Biochemist: The target is the archaeal small ribosomal subunit protein uS8: MQFDPLSDAFVRIFNAEQAGHYEVTVSPASKLLGNMLSIMQVSGYVGEYQQVEDGRGGSFRVELIGAINRCGVIKPRHSVRRTDFDKWESRYLPAQDFGLLILTTNQGIMNHHDAKKERVGGRLLAYIF

The starting nanobody, numbered sequentially along its chain, is: QVQLQESGGGLVQPGGSLRLSCAASGRISSDDIMSWFRQAPGKEREFVAVAGRRGGRSFYADSVQGRFTVSRDDAKNTVYLQMNSLKPEDTAVYYCAISVPNDDNELKPYWGQGTQVTVSS

A model of the two together, with the target as the first chain:
């Protein structure tokens, strides 16, 4: 548990949203986490976010807007064929077309709707709904 | 472990309203996802609504958006579905569901027995 900073970041986001806080700071400010926050912002799950210096490699300060019901990382990072998204949606999301799976693909990090459209598979990173 | 009891179904005229309730018992967490599905004769079960948790967003199928309102009362472990402006195509058995995340964040659904809603003149 101690050496999974992505998991720790998602737990902090989830707990802060549940507590009704308007912001949360997560670290480290990796490119991976930043790309995932961008997807979450564009999809309306979080507000603005910005990188801040914390003396330890940076953090993201993330505006919380009350749009997250649940989020977390997916372990292991399951391989997903471009034709198998429905199976994985039903496993992590409560309904068809509600929520996002975020995955890494050979075309970059994207949500599963975009991956379907681009007809690419990849490896699952996280869910949010 | 979790038992669900739907109520409030019945016969109603087009344009009418009904309020469904689903009481949950057993080991319930406020973190569990409470939702409504429906199944018309000869069709697959389809999503209707999911109740937003504290501060979270409720979500609705396009076919019911603006007419149905879902809510939950965590103190009573109950989810409600207020159905307004009912149409004949809303006729179905309505099911309550609780989806329980496991340690791997996979959702395990628990279903009620359903309550019949019939919209007919």
């Amino acid at each position: 548990m101690q050496f999974d900073p992505l998991s720790d970041a998602f737990v902090r986001i989830f707990n802060a949203e549940q507590a009704g806080h308007y912001e949360v700071t997560v670290s480290p400010a990796s490119k991976l986490l930043g790309n995932m926050l961008s997807i979450m912002q564009v999809s309306g799950y979080v507000g603005e976010y910005q990188q801040v210096e914390d003396g330890r490699g940076g953090s993201f300060r993330v505006e919380l807007i009350g749009a997250i019901n649940r989020c977390g990382v997916i372990k292991p990072r399951h391989s997903v064929r471009r034709t198998d998204f429905d199976k994985w949606e039903s496993r992590y999301l409560p309904a068809q077309d509600f929520g996002l799976l975020i995955l890494t693909t050979n075309q970059g990090i994207m949500n599963h709707h975009d991956a379907k459209k681009e007809r690419v598979g990849g490896r699952l990173l996280a869910y949010i709904f | 472990q979790v038992q669900l009891q739907e109520s409030g179904g019945g016969l109603v005229q087009p344009g009418g309203s009904l309020r469904l309730s689903c009481a949950a018992s057993g080991r319930i967490s406020s973190d569990d996802i409470m939702s409504w599905f429906r199944q018309a004769p000869g069709k697959e079960r389809e999503f209707v609504a999911v109740a937003g948790r504290r501060g979270g967003r409720s979500f609705y199928a396009d076919s019911v958006q603006g007419r149905f309102t879902v809510s939950r009362d965590d103190a009573k472990n109950t989810v409600y579905l207020q159905m307004n402006s009912l149409k004949p195509e809303d006729t179905a058995v309505y099911y309550c569901a609780i989806s329980v995340p496991n340690d791997d964040n996979e959702l395990k659904p628990y279903w009620g027995q359903g309550t019949q809603v019939t919209v007919s003149s």

Structural biologist: All the structures and binding outcomes here are computed predictions, not measurements.

Biochemist: What does I28T/E106I do to the nanobody?

Structural biologist: I28 in CDR1 has no stable contact, while E106 in CDR3 rests against target R91 and Y92. The candidate scores below the start, which remains the parent sequence. T28 stays unengaged and I106 keeps both neighbours, so the contacts don't explain the drop.

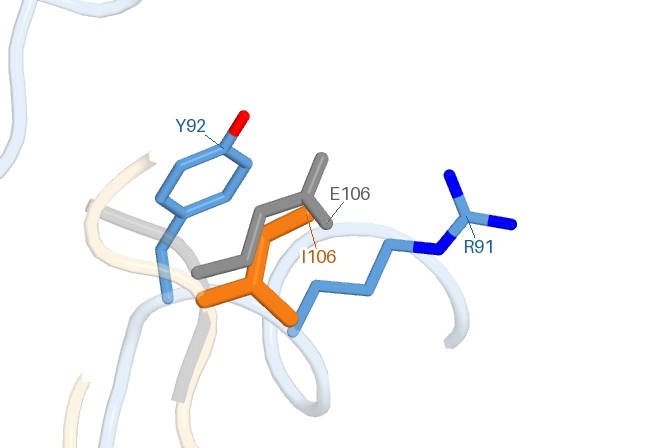
E106I beside target R91 and Y92, with the old side chain gray, the new one orange and target residues blue. Only one of the repeated predictions is pictured each time, with dashes for its possible hydrogen bonds; the text goes by what most predictions agree on, which may be fewer bonds.

Biochemist: And R57I/S99D?

Structural biologist: R57 in CDR2 meets target A67 and hydrogen-bonds through its backbone to N69; S99 in CDR3 has no regular partner. Predicted affinity decreases. I57 preserves both interactions and D99 brushes target P94, leaving the cause unclear.

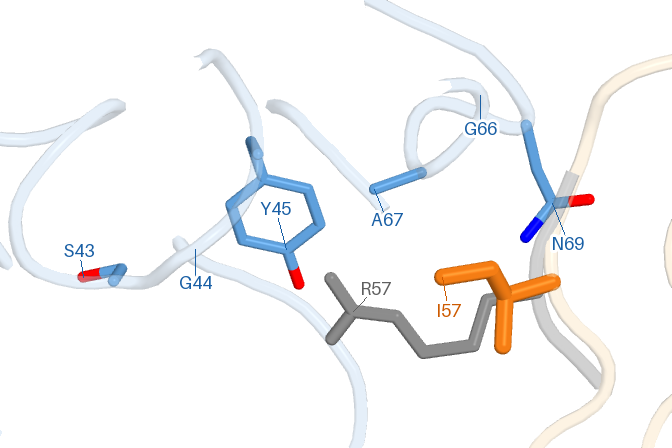
R57I near target S43, Y45, A67 and N69.

Biochemist: What about N105G/P109K, both in CDR3?

Structural biologist: N105 lies against target Y127 and hydrogen-bonds to it; P109 makes no lasting contact. Predicted affinity increases, and this becomes the parent sequence. G105 only grazes the target, but K109 hydrogen-bonds to the backbone of target P94. Lysine's reach to that carbonyl may outweigh the lost bond, though neither swap is isolated.

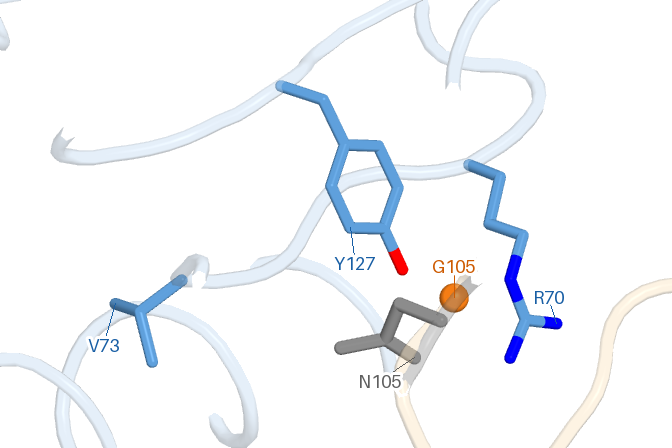
N105G with target R70, V73 and Y127.

Biochemist: How does D104Y/L107K fare?

Structural biologist: In CDR3, D104 skims target Y92 and Y127, while L107 nestles against target Y92, L93 and P94 and pairs backbones with R91. Predicted affinity is far lower. The nanobody sits differently, with Y104 on target V42 and S43, and K107 on target G44 and A67. Leucine's largely nonpolar patch may reject a charge.

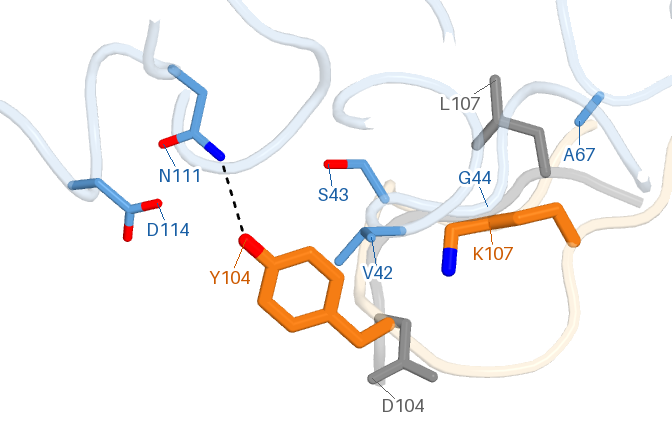
L107K/D104Y near target V42, S43, G44 and A67, with the old binder laid onto the new pose.

Biochemist: And G52N/L107W?

Structural biologist: G52 in CDR2 lightly touches target N69, and L107 occupies that same patch. This is a much poorer predicted binder, with no reliable placement on the target. Both swaps add bulk, so crowding at either site is plausible.

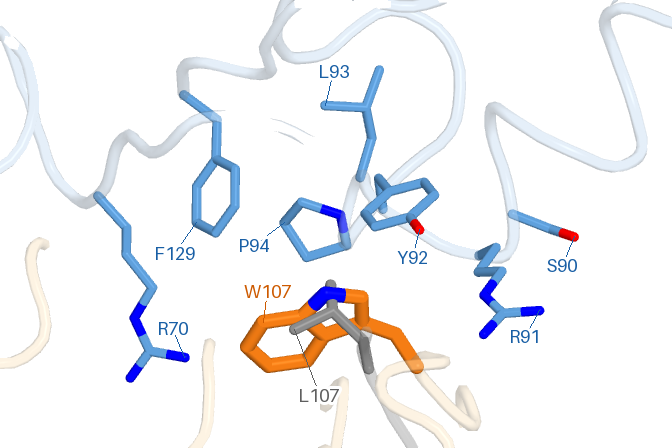
L107W among target R91, Y92, L93, P94 and F129.

Biochemist: What happens with R53D/P101F?

Structural biologist: R53 in CDR2 contacts target F14, Q18 and N69, hydrogen-bonding with the last; P101 in CDR3 leans on target R70. The candidate scores far below the parent sequence, and its position is uncertain. Losing arginine's reach or proline's rigidity could be responsible.

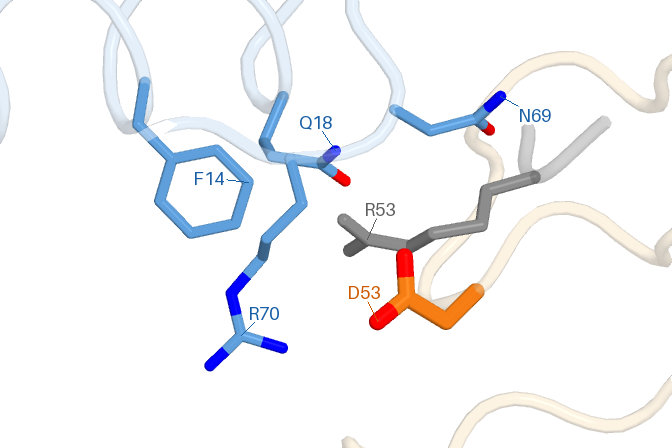
R53D with target F14, Q18, N69 and R70.

Biochemist: What about G56A/S99D?

Structural biologist: G56 in CDR2 just reaches target G66, and S99 now grazes target P94. The pair is expected to help and is carried forward. A56 brushes target G66, I68 and N69, while D99 settles against target P94. Alanine may steady the loop, but S99D also appears in an earlier losing pair, so credit is uncertain.

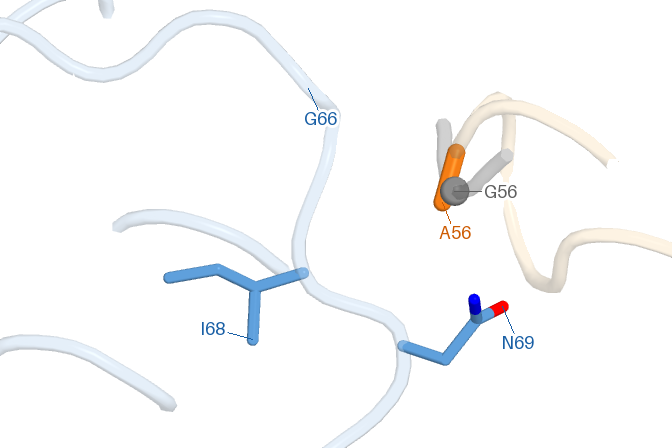
G56A near target G66, I68 and N69.

Biochemist: And E106I/L107E?

Structural biologist: E106 lies along target R91 and Y92; L107 covers target Y92 through P94, plus F129. Predicted affinity decreases sharply. I106 takes over the backbone bond to target R91, and E107 disengages. As with lysine, a charge probably suits this patch poorly.

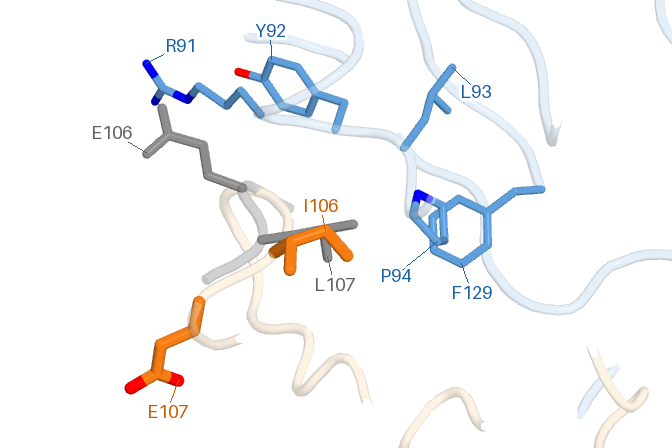
L107E/E106I with target R91, Y92, L93, P94 and F129.

Biochemist: How about D99T/P101T?

Structural biologist: D99 rests on target P94, and P101 on target R70. This scores far below the parent sequence, with no dependable binding mode. Proline may hold CDR3 in shape, although either threonine could be the problem.

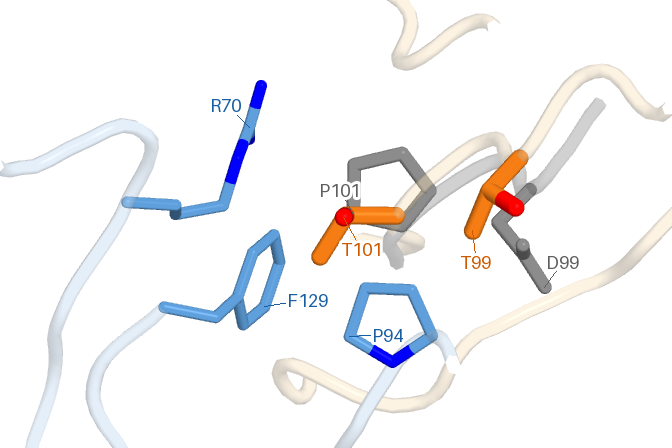
P101T/D99T beside target R70, P94 and F129.

Biochemist: What does D31Y/I33D do in CDR1?

Structural biologist: D31 hydrogen-bonds to target Q18, and I33 sits against target P94 and F129. The swaps are expected to hurt badly, and no convincing arrangement emerges. Burying aspartate against two nonpolar rings is probably costly, and tyrosine may forfeit the hydrogen bond.

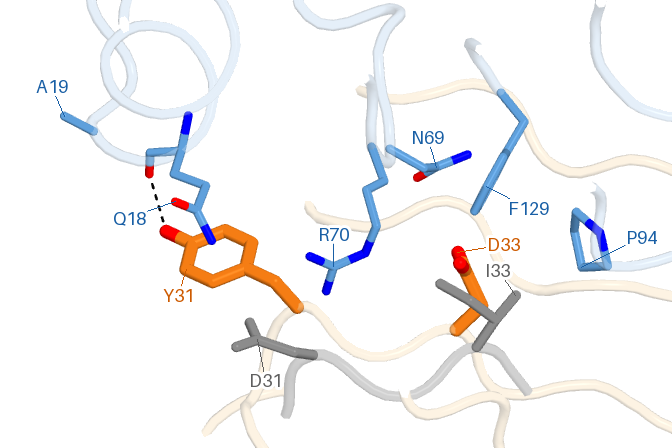
I33D/D31Y with target Q18, N69, R70, P94 and F129.

Biochemist: And R53S/D99L?

Structural biologist: R53 hydrogen-bonds with target N69, close to the like charge of target R70; D99 contacts target P94. Predicted affinity is lower. S53 scarcely reaches target Q18 and N69. L99 still meets P94, but binder K109 loses its bond there. The lost hydrogen bonds may outweigh any relief from repulsion.

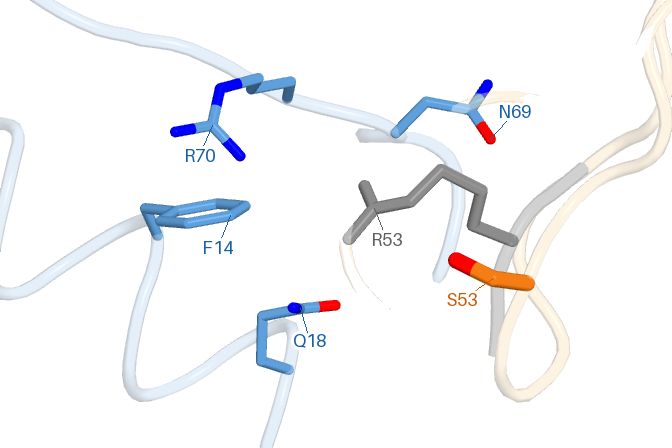
R53S near target F14, Q18, N69 and R70.

Biochemist: What about P101I/K109E?

Structural biologist: P101 touches target R70, and K109 bonds to the backbone of target P94. The result is a far poorer predicted binder that cannot be placed reliably. Glutamate cannot donate lysine's hydrogen bond, and removing proline may again loosen the loop.

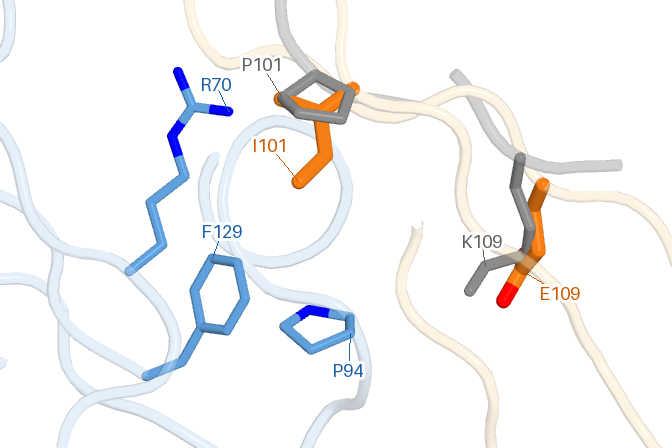
P101I/K109E with target R70, P94 and F129.

Biochemist: How does D31R/G52H compare?

Structural biologist: D31 bonds to target Q18, and G52 skims target N69. It scores below the parent sequence. H52 gains a hydrogen bond to N69, but binder R53 and R57 lose bonds to the target backbone, and R31 sits near target R70. Crowding and charge repulsion are both plausible.

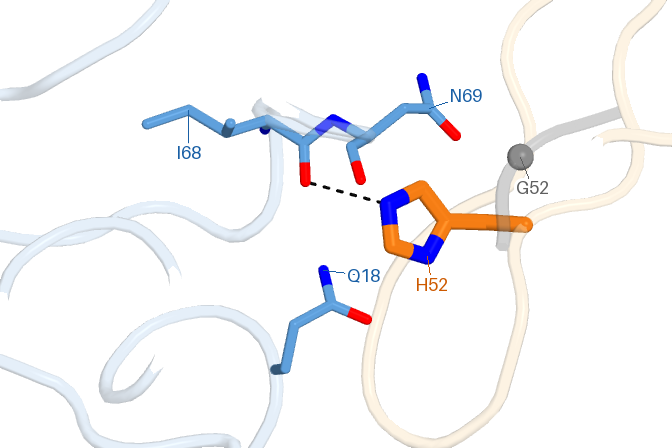
G52H beside target Q18, I68 and N69.

Biochemist: And I33V/V50P?

Structural biologist: I33 contacts target P94 and F129; V50 in CDR2 meets target F98. Predicted affinity is higher, making this the parent sequence. Both keep their partners, V33 adds target N69, binder D32 forms a salt bridge with target R70, and framework F47 reaches F98. Compact nonpolar side chains may let the surfaces fit more closely.

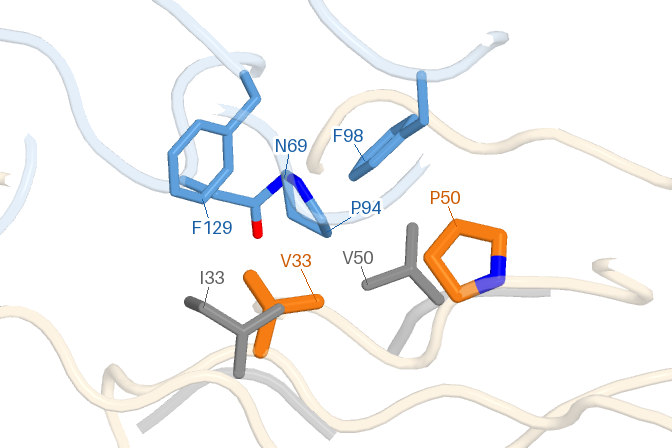
I33V/V50P with target N69, P94, F98 and F129.

Biochemist: What happens with G55N/F59N in CDR2?

Structural biologist: G55 grazes target G66 and A67, while F59 lies against target D97. Predicted affinity decreases. N55 has no stable partner, N59 hardly reaches D97, and binder D32 loses its salt bridge. Asparagine probably cannot replace the ring's broad surface.

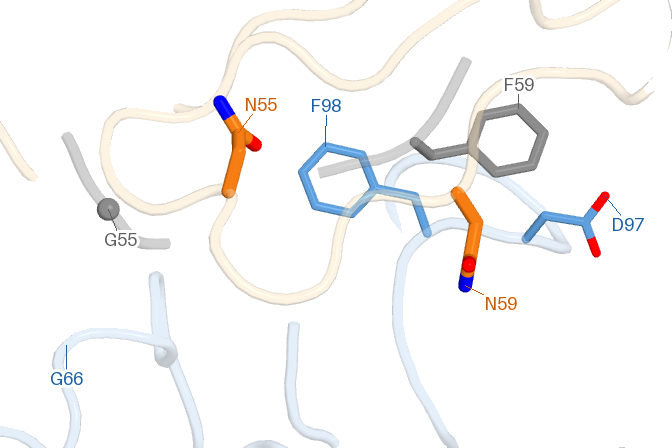
F59N/G55N near target G66, D97 and F98.

Biochemist: And P50A/R54S?

Structural biologist: P50 rests on target F98, and R54 in CDR2 brushes target G66. This is expected to hurt. A50 still meets F98 and S54 is unengaged, small changes that don't clearly explain the result.

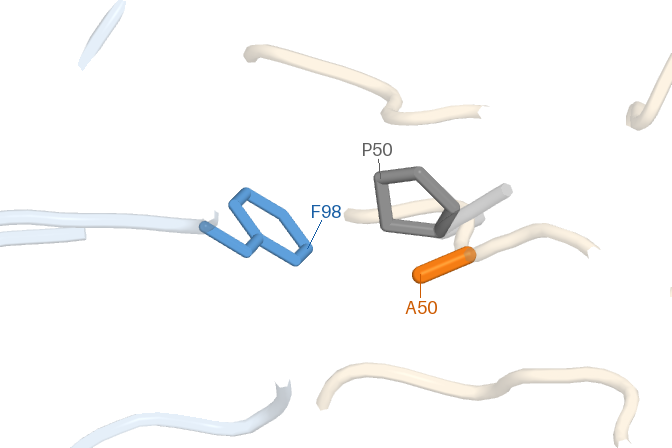
P50A beside target F98.

Biochemist: What about D31E/D99E?

Structural biologist: D31 touches and hydrogen-bonds to target Q18; D99 sits on target P94. Predicted affinity is much lower, with no trustworthy model of the complex. The charges are unchanged, so extra length at one or both sites is the likely trouble.

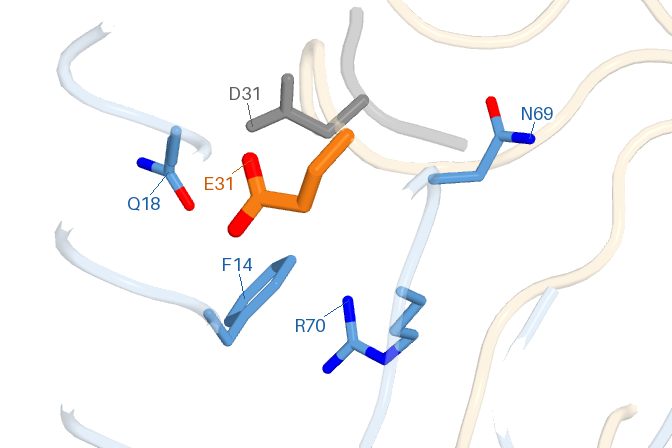
D31E with target F14, Q18, N69 and R70.

Biochemist: How does S58Y/E106Q fare?

Structural biologist: S58 in CDR2 skims target F98, and E106 contacts target R91 and Y92. The candidate scores far below the parent sequence. Y58 finds no steady partner, while Q106 hydrogen-bonds to Y92 but leaves R91. The salt bridge to target R70 moves from binder D32 to D31. Losing negative charge near R91 may matter, as it may for E106I, though neither swap appears alone.

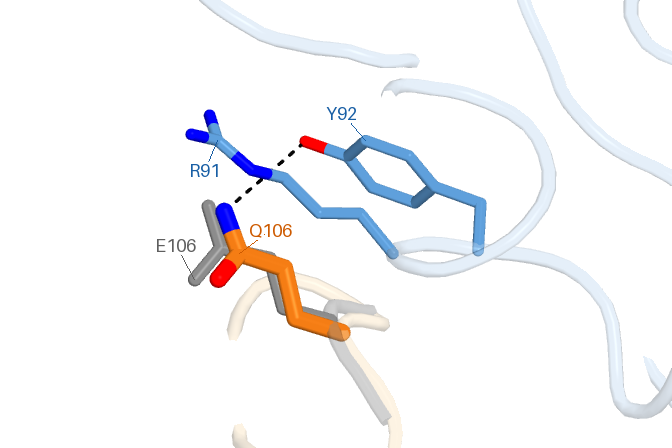
E106Q beside target R91 and Y92.

Biochemist: Which design comes out best overall?

Structural biologist: The one carrying I33V/V50P/G56A/S99D/N105G/P109K, a far better predicted binder than the start, with a confidently modelled interface: QVQLQESGGGLVQPGGSLRLSCAASGRISSDDVMSWFRQAPGKEREFVAPAGRRGARSFYADSVQGRFTVSRDDAKNTVYLQMNSLKPEDTAVYYCAIDVPNDDGELKKYWGQGTQVTVSS

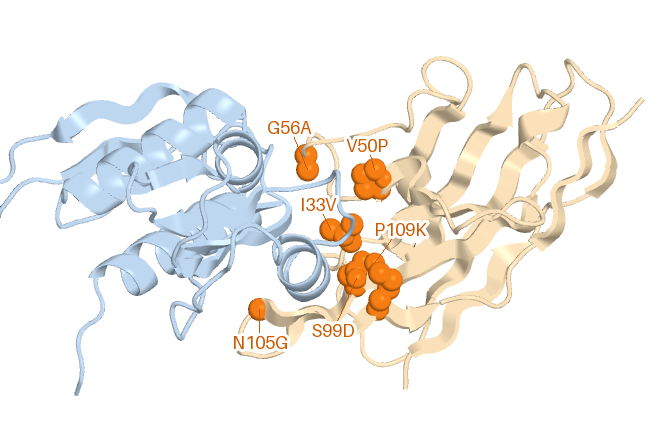
The whole final complex, with the target pale blue, the binder pale orange and side chains that differ from the start as orange spheres.

Biochemist: So what does this target want from a binder?

Structural biologist: The predictions favor nonpolar cover for target Y92 through A95, F98 and F129, supplied by binder L107, compact V33 and P50, and aromatic F47. Beside these, they favor a ring at binder position 59 against target D97, proline at 101 against target R70, and a short aspartate at 99 against target P94.

They also favor well-placed polar partners: binder D31 for target Q18, D32 for target R70, E106 near target R91, and R53, R57 and K109 donating hydrogen bonds to the target backbone. Binder positions 52, 56 and 105 stay small.

Because the swaps come in pairs, single-position lessons are inferences. Still, the predictions argue against charge at binder positions 33 or 107, extra bulk at 31, 52 or 107, shortening R53, neutralizing E106, reversing the charge of K109, and replacing P101.